Changes to a minibinder against membrane-bound lytic murein transglycosylase F

The target was membrane-bound lytic murein transglycosylase F from a bioreactor metagenome, possibly a single domain of it.

Target sequence: MQVLPSTAKKFDIVDLYDPEQNIKAGTLFIKRLTSLYNSHEIDSVNRVKFILAAYNAGEGRVEDIRRAADYKKINRFEWDSLKQVIPYMSIHGELPEELLRHGKFKGTETINFVDEILNRYENYKMLVKK

Starting binder sequence: DDLFDFDFDLDSDSGSGSDARRLRRAARAFLDAIRRAKENPEYADLLKDFDPDDPEGRAAVLLYLAIMGVP

Predicted starting complex, target first:
Amino acid sequence: MQVLPSTAKKFDIVDLYDPEQNIKAGTLFIKRLTSLYNSHEIDSVNRVKFILAAYNAGEGRVEDIRRAADYKKINRFEWDSLKQVIPYMSIHGELPEELLRHGKFKGTETINFVDEILNRYENYKMLVKK
Amino acid sequence: DDLFDFDFDLDSDSGSGSDARRLRRAARAFLDAIRRAKENPEYADLLKDFDPDDPEGRAAVLLYLAIMGVP
């Protein structure tokens, strides 16, 4: 069987809205947003990017990326800098294997997710701005 | 902090297109659901520091709606 495409992140709130399922997912996200990556070294824009990356790829993957950045002496507090490390995480032999505790990582999906959601969020802010 | 450095009026229907009205309606529904969840023992501890009447709370819901793709 092929990988399903119905992970097309489509629960249409209008058609299939289930408050209890959405509350459960939303509360976990909100809790992550209020406590995850809350550090003086990480500015608010980068904190959102890290949270979105963790939402998509998992917190362990973000930890792998940041550990790889430390190895490469790349700024672990800036998402745009971390994106420089991600290509090495899918290439055998470029990084010590113990840094990739969740295996090889092909980060194209996560990079696109962070960009897509932030762009949509900015559009939403423009739509509702007073 | 500056994570959600903006605010918007959830009660306004003036001057906005249909997408903006749908978005405000969705945001209000989510904030109401969060208010109900704060009274539910299963979720209250997770949400104790979240204030749905705060501008940052409203912005957080908007970000979550962007994740869900609600137009």

All structures and effects on binding described here were computed, and should be read as a model's plausible guesses rather than measurements.

Step 1. The binder changed from L to F at position 47, in helix 2, and from L to R at position 62, in helix 3. By the model, it was less likely to bind than the starting design, which remained the reference, or best design so far. L62 had lain against target Y121, Y124 and K125, whereas arginine only grazed Y121. Position 47 traded target T27 for K24 and L28. Replacing a leucine beside aromatic rings with a charged side chain was the likelier cost, though neither change was tested alone.

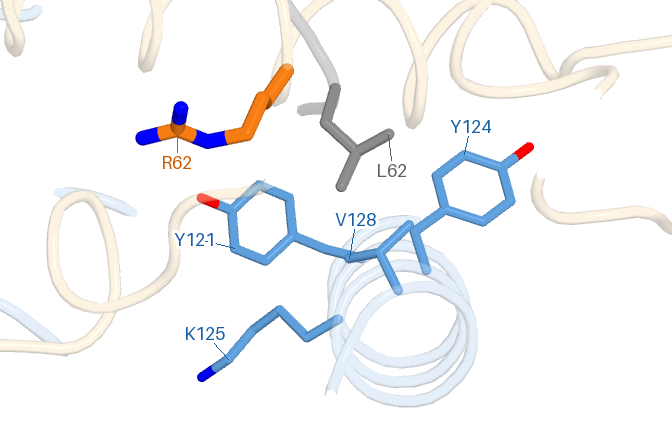
L to R at binder position 62 near target Y121, Y124 and K125, with the old side chain gray, the new one orange and target residues blue. Only one of the repeated predictions is pictured each time, with dashes for its possible hydrogen bonds; the description keeps to bonds found in a majority of the models.

Step 2. S to R at position 16, in a loop, and L to F at position 63, in helix 3, left the predicted chance of binding about the same. Position 16 had no lasting contact with the target in either form. At 63, phenylalanine kept leucine's contacts with target V48 and Y121 and exchanged F29 for L52. This hydrophobic patch seemed to accept a ring without rewarding it, and neither change was kept.

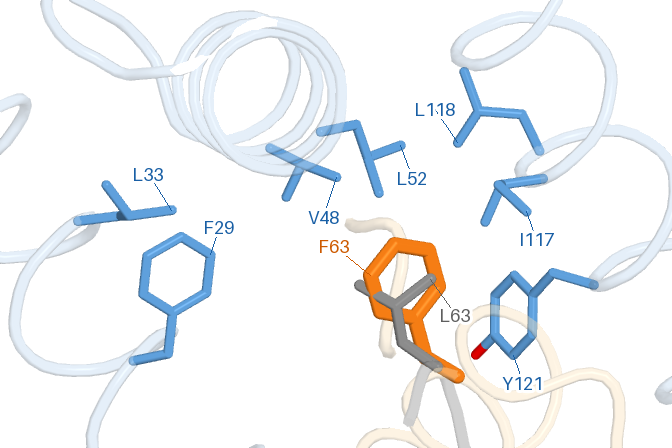
L to F at binder position 63, among target F29, V48, L52 and Y121.

Step 3. With L to M at position 63, the design was about as likely to bind as the reference, by the model. Methionine stayed against target F29 and Y121 but gave up V48, while binder I67 picked up target I117. A flexible nonpolar side chain apparently served as well as a branched one. Leucine stayed.

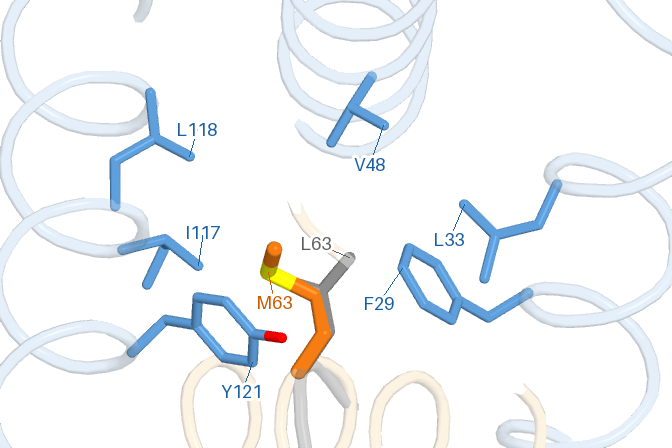
L to M at binder position 63, with target F29, V48, I117 and Y121.

Step 4. Changing L to Q at position 46, in helix 2, made little difference to the modelled likelihood of binding. Leucine had rested on target K31, and glutamine met target T27 instead, as did binder Y43. The position evidently did not need a hydrophobic side chain, but a neutral polar one offered no advantage and was not retained.

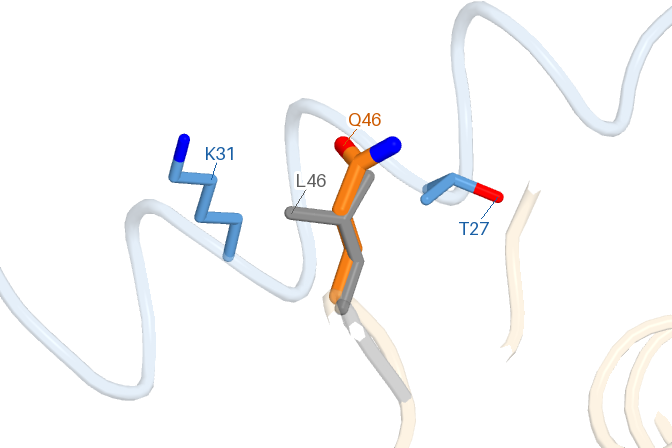
L to Q at binder position 46, beside target T27 and K31.

Step 5. S to Q at loop position 12 came with L to F at position 46, and the model found binding about as likely as before. Neither residue at 12 engaged the target steadily. Phenylalanine at 46 left target K31 for F11 and L28, chemically suitable partners that brought no evident benefit. The starting design remained the reference.

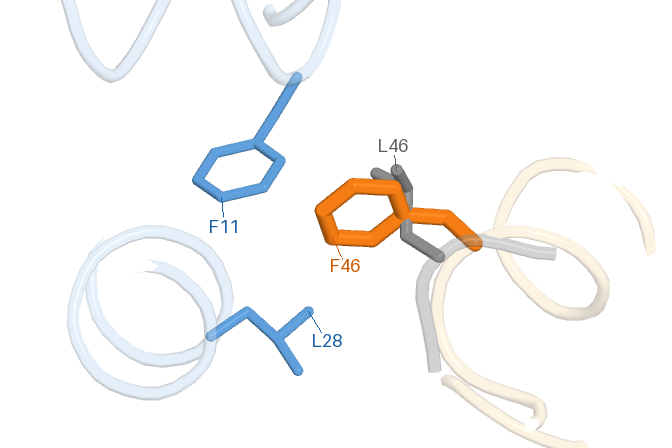
L to F at binder position 46 near target F11 and L28, with the old binder laid onto the new pose.

Step 6. L to E at position 46 made the design more likely to bind, by the model, and it became the reference. Glutamate lay against target L28 instead of K31. In the binder's N-terminal loop, F4 gained target I51, D7 reached target K130, and D9 formed a backbone hydrogen bond with target V128. Since glutamine had not helped, the negative charge may have suited the nearby target lysines K24 and K31, although no salt bridge appeared.

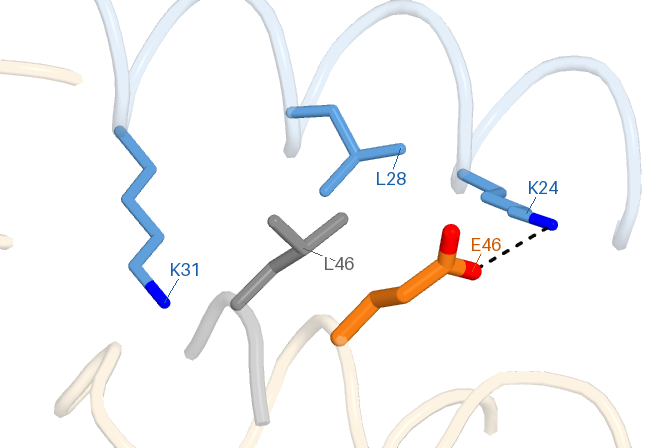
L to E at binder position 46, with target K24, L28 and K31.

Step 7. After F to L at position 4, in the N-terminal loop, predicted binding was about as likely as for the new reference. The ring had covered target V48 and I51, while the smaller leucine only brushed L33 and Y121. Binder D9 lost its hydrogen bond to target V128, but binder F6 and R24 gained contacts with that valine, perhaps in compensation. F4 was retained.

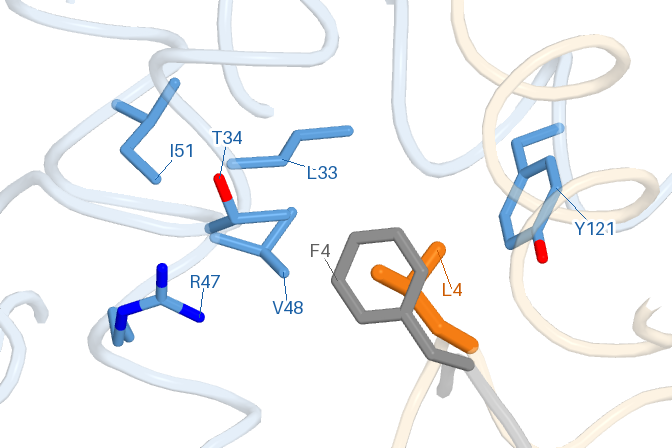
F to L at binder position 4, near target L33, V48, I51 and Y121.

Step 8. L to R at position 65, in helix 3, left the design far less likely to bind, by the model, and was dropped. Leucine had scarcely reached target Y124. Arginine made fuller contact with it, but the binder shifted and its N-terminal loop lost contacts with target I51, V128 and K130. L65 may have mattered for the binder's own packing or the seating of helix 3, a role that a long, charged side chain would fill poorly.

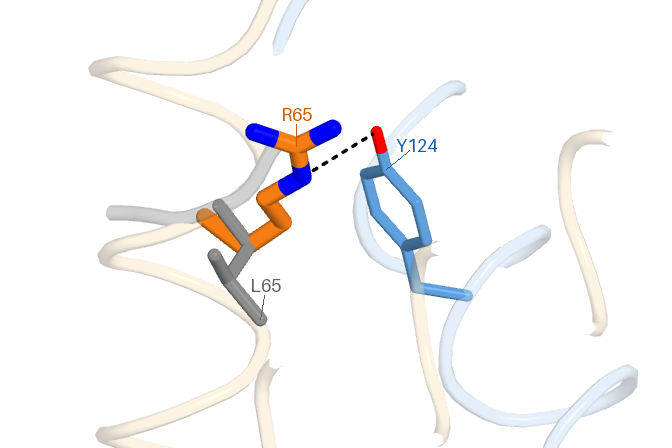
L to R at binder position 65, next to target Y124.

Step 9. This step combined L to Y at position 47 with M to Q at position 68, at the end of helix 3. The modelled chance of binding hardly moved. In the reference, neither old residue touched the target consistently. Tyrosine settled against target K24 and L28 and hydrogen-bonded to the K24 backbone, while glutamine skimmed target Y55. The added contacts brought no net gain, and the reference stood.

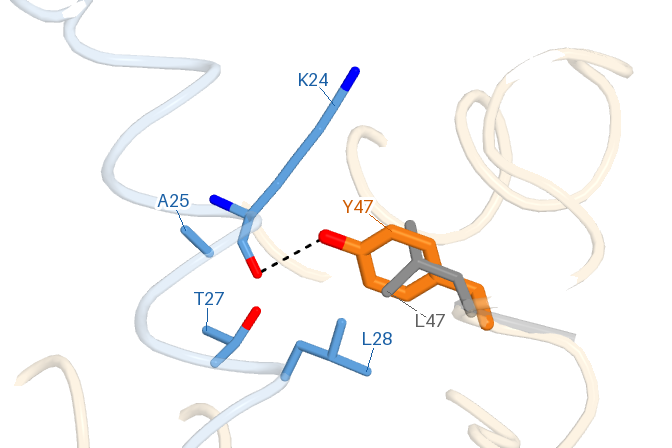
L to Y at binder position 47, with target K24, T27 and L28.

Step 10. With D to E at position 2 and F to L at position 6, both in the N-terminal loop, the model judged binding no more or less likely. Position 2 remained at target S44, now through a backbone hydrogen bond. Leucine at 6 lost the contact that the ring had made with target K125. The loop seemed able to rearrange its contacts at little cost. Neither change was carried forward.

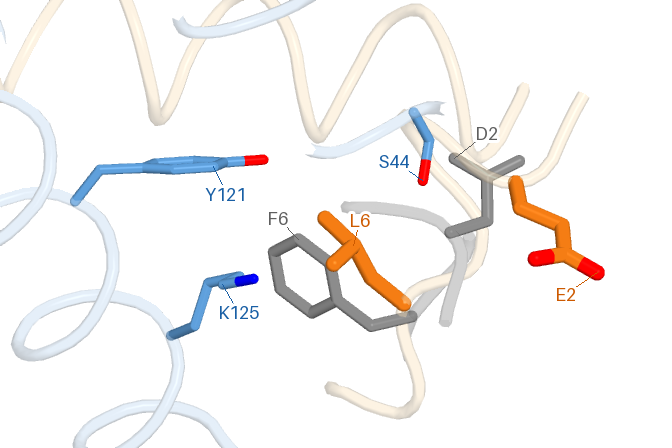
D to E at binder position 2 and F to L at position 6, with target S44, Y121 and K125.

Step 11. E to R at position 56 and I to V at position 67, both in helix 3, gave a design about equally likely to bind, by the model. Reversing the charge at 56 removed a salt bridge with target R47. The shorter valine kept target Y55 and met F29 in place of L52. The binder also shifted, and new contacts, such as its F4 with target L33, may have offset the losses. The reference was unchanged.

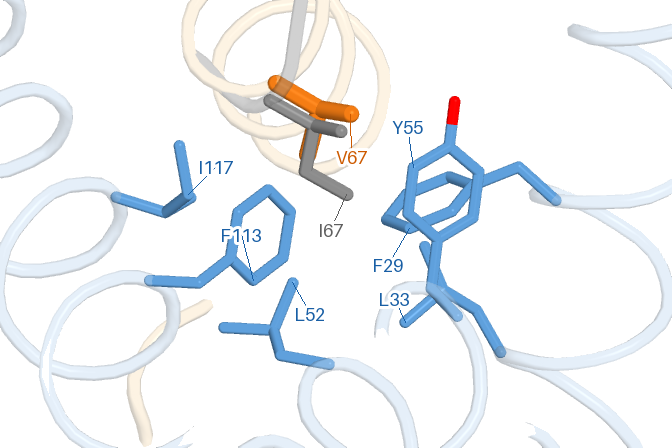
I to V at binder position 67, among target F29, L52 and Y55.

Step 12. In helix 1, R to K at position 24 accompanied I to S at position 34. The model rated the result more likely to bind, and both changes joined E46 in the reference. Lysine lay against target V128, where arginine had only grazed L127 and V128. Serine largely gave up isoleucine's contact with target T27. Binder L3 gained target R47 and binder D7 formed a backbone hydrogen bond with target K130, but both had also appeared in step 10 without benefit. The contacts did not clearly explain the gain, and neither change could be credited alone.

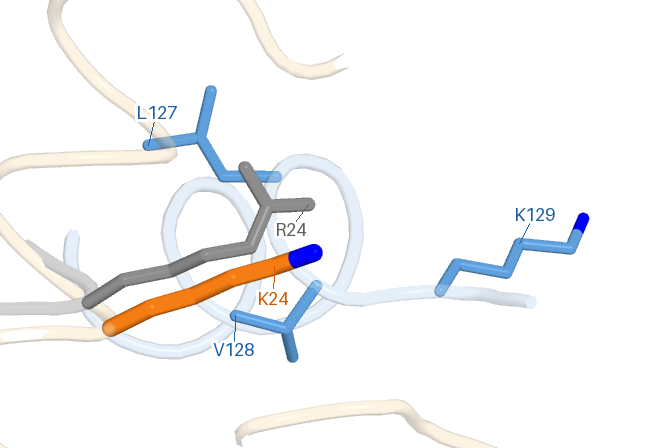
R to K at binder position 24, beside target L127, V128 and K129.

Step 13. K to D at position 24 was paired with A to L at position 60, in helix 3, and predicted binding became far less likely. Aspartate lost lysine's contact with target V128, while leucine, like alanine, made only glancing contact with target I30 and T34. The binder shifted, losing loop contacts with target R47, K125 and K130, and new salt bridges from its E46 and D49 to target K31 did not rescue it. Either the short acid at 24 or the added bulk at 60 could have been responsible. Both were discarded.

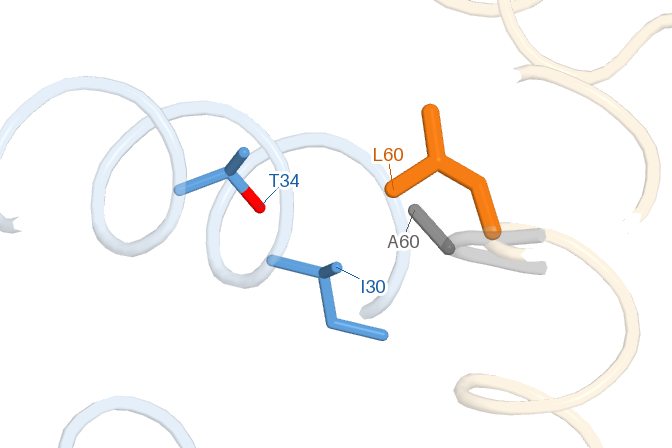
A to L at binder position 60, near target I30 and T34.

Step 14. A to W at position 20, in helix 1, and A to W at position 66, in helix 3, made binding far less likely, by the model. A20 had sat against target L127. A66 had nestled among target R120, Y121 and Y124, with a backbone hydrogen bond to R120. The variant could not be placed reliably, so its contacts were unknown, but one or both sites probably lacked room for tryptophan. The alanines stayed.

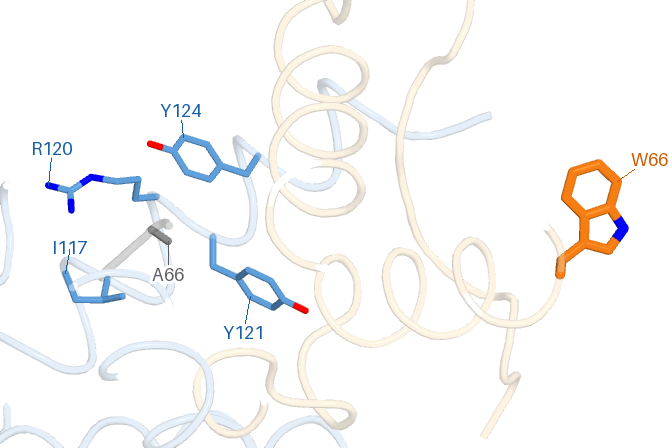
A to W at binder position 66 near target R120, Y121 and Y124, with the variant laid onto the earlier design's pose.

Step 15. The design with A to R at position 33, in helix 1, and G to Q at position 69, just past helix 3, was far less likely to bind in the model and was set aside. Local contacts did not explain this: position 33 still met target I23, and position 69 still brushed target R120 and Y124. Farther away, binder D7 and D9 lost their backbone hydrogen bonds to target K130 and V128. Glycine may have allowed a turn that glutamine disfavors, or arginine may have fitted poorly beside the nonpolar target I23.

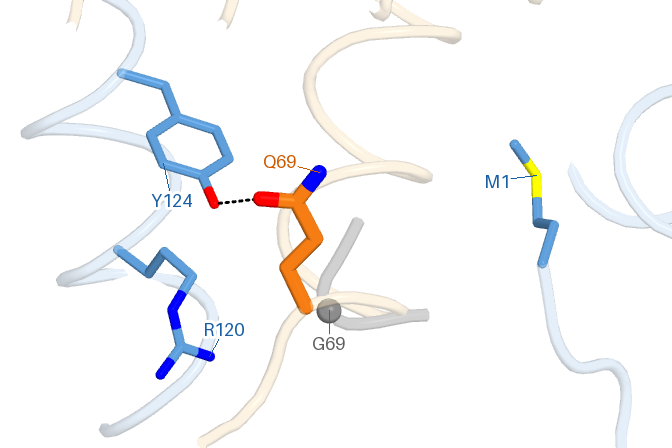
G to Q at binder position 69, with target M1, R120 and Y124.

Step 16. Changing L to Y at position 65 made the design far less likely to bind, by the model, so leucine was kept. L65 had only a marginal contact with target Y124, yet with tyrosine no reliable arrangement of the complex emerged. Taken with step 8, this suggested that the position could not accommodate a larger, more polar side chain, whether charged or aromatic.

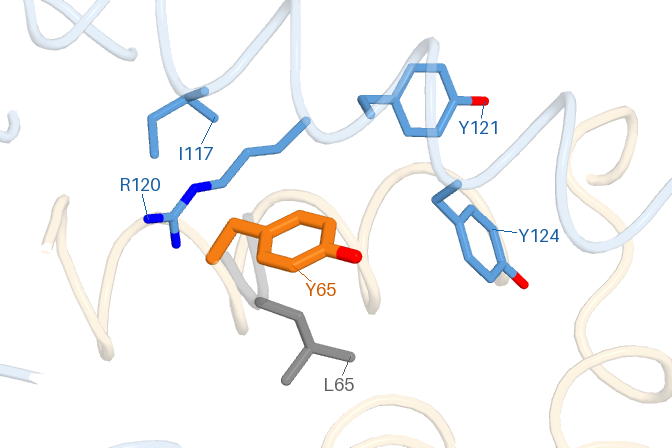
L to Y at binder position 65, near target R120, Y121 and Y124.

The best design overall came from step 12 and carried R to K at position 24, I to S at position 34 and L to E at position 46. By the model, it was more likely to bind than the start, and its interface was predicted with confidence.

Final binder sequence: DDLFDFDFDLDSDSGSGSDARRLKRAARAFLDASRRAKENPEYADELKDFDPDDPEGRAAVLLYLAIMGVP

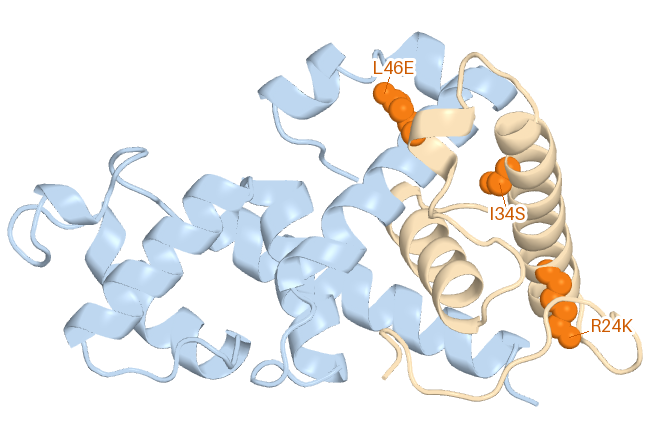
The whole final complex, with the target pale blue, the binder pale orange and the side chains that differ from the start as orange spheres.

The predictions favored a nonpolar face on binder helix 3: L63 against target V48 and Y121, Y64 against target G26, F29 and I30, and I67 against target F29, L52 and Y55, with a small A66 beside target R120, Y121 and Y124. Position 63 also accepted methionine or phenylalanine. Binder A20, L23 and K24 covered the target's L127 and V128, while binder F30, L47 and F50 gathered around target T27. The binder's loop paired with the backbone of target K130 and V128 through D7 and D9. Glutamate at binder position 46, near target lysines, was the only change that helped by itself, and K24 with S34 was favored as a pair.

The predictions argued most directly against arginine or tyrosine in place of binder L65, despite its slight contact with the target. Paired changes, where the blame could not be divided, also warned against arginine at binder position 62, aspartate at 24, and larger residues in place of binder A20, A33, A60, A66 and G69. Overall, the model favored keeping those small residues small and the helix 3 leucines nonpolar, and an added hydrogen bond or salt bridge was not in itself a sign of likelier binding.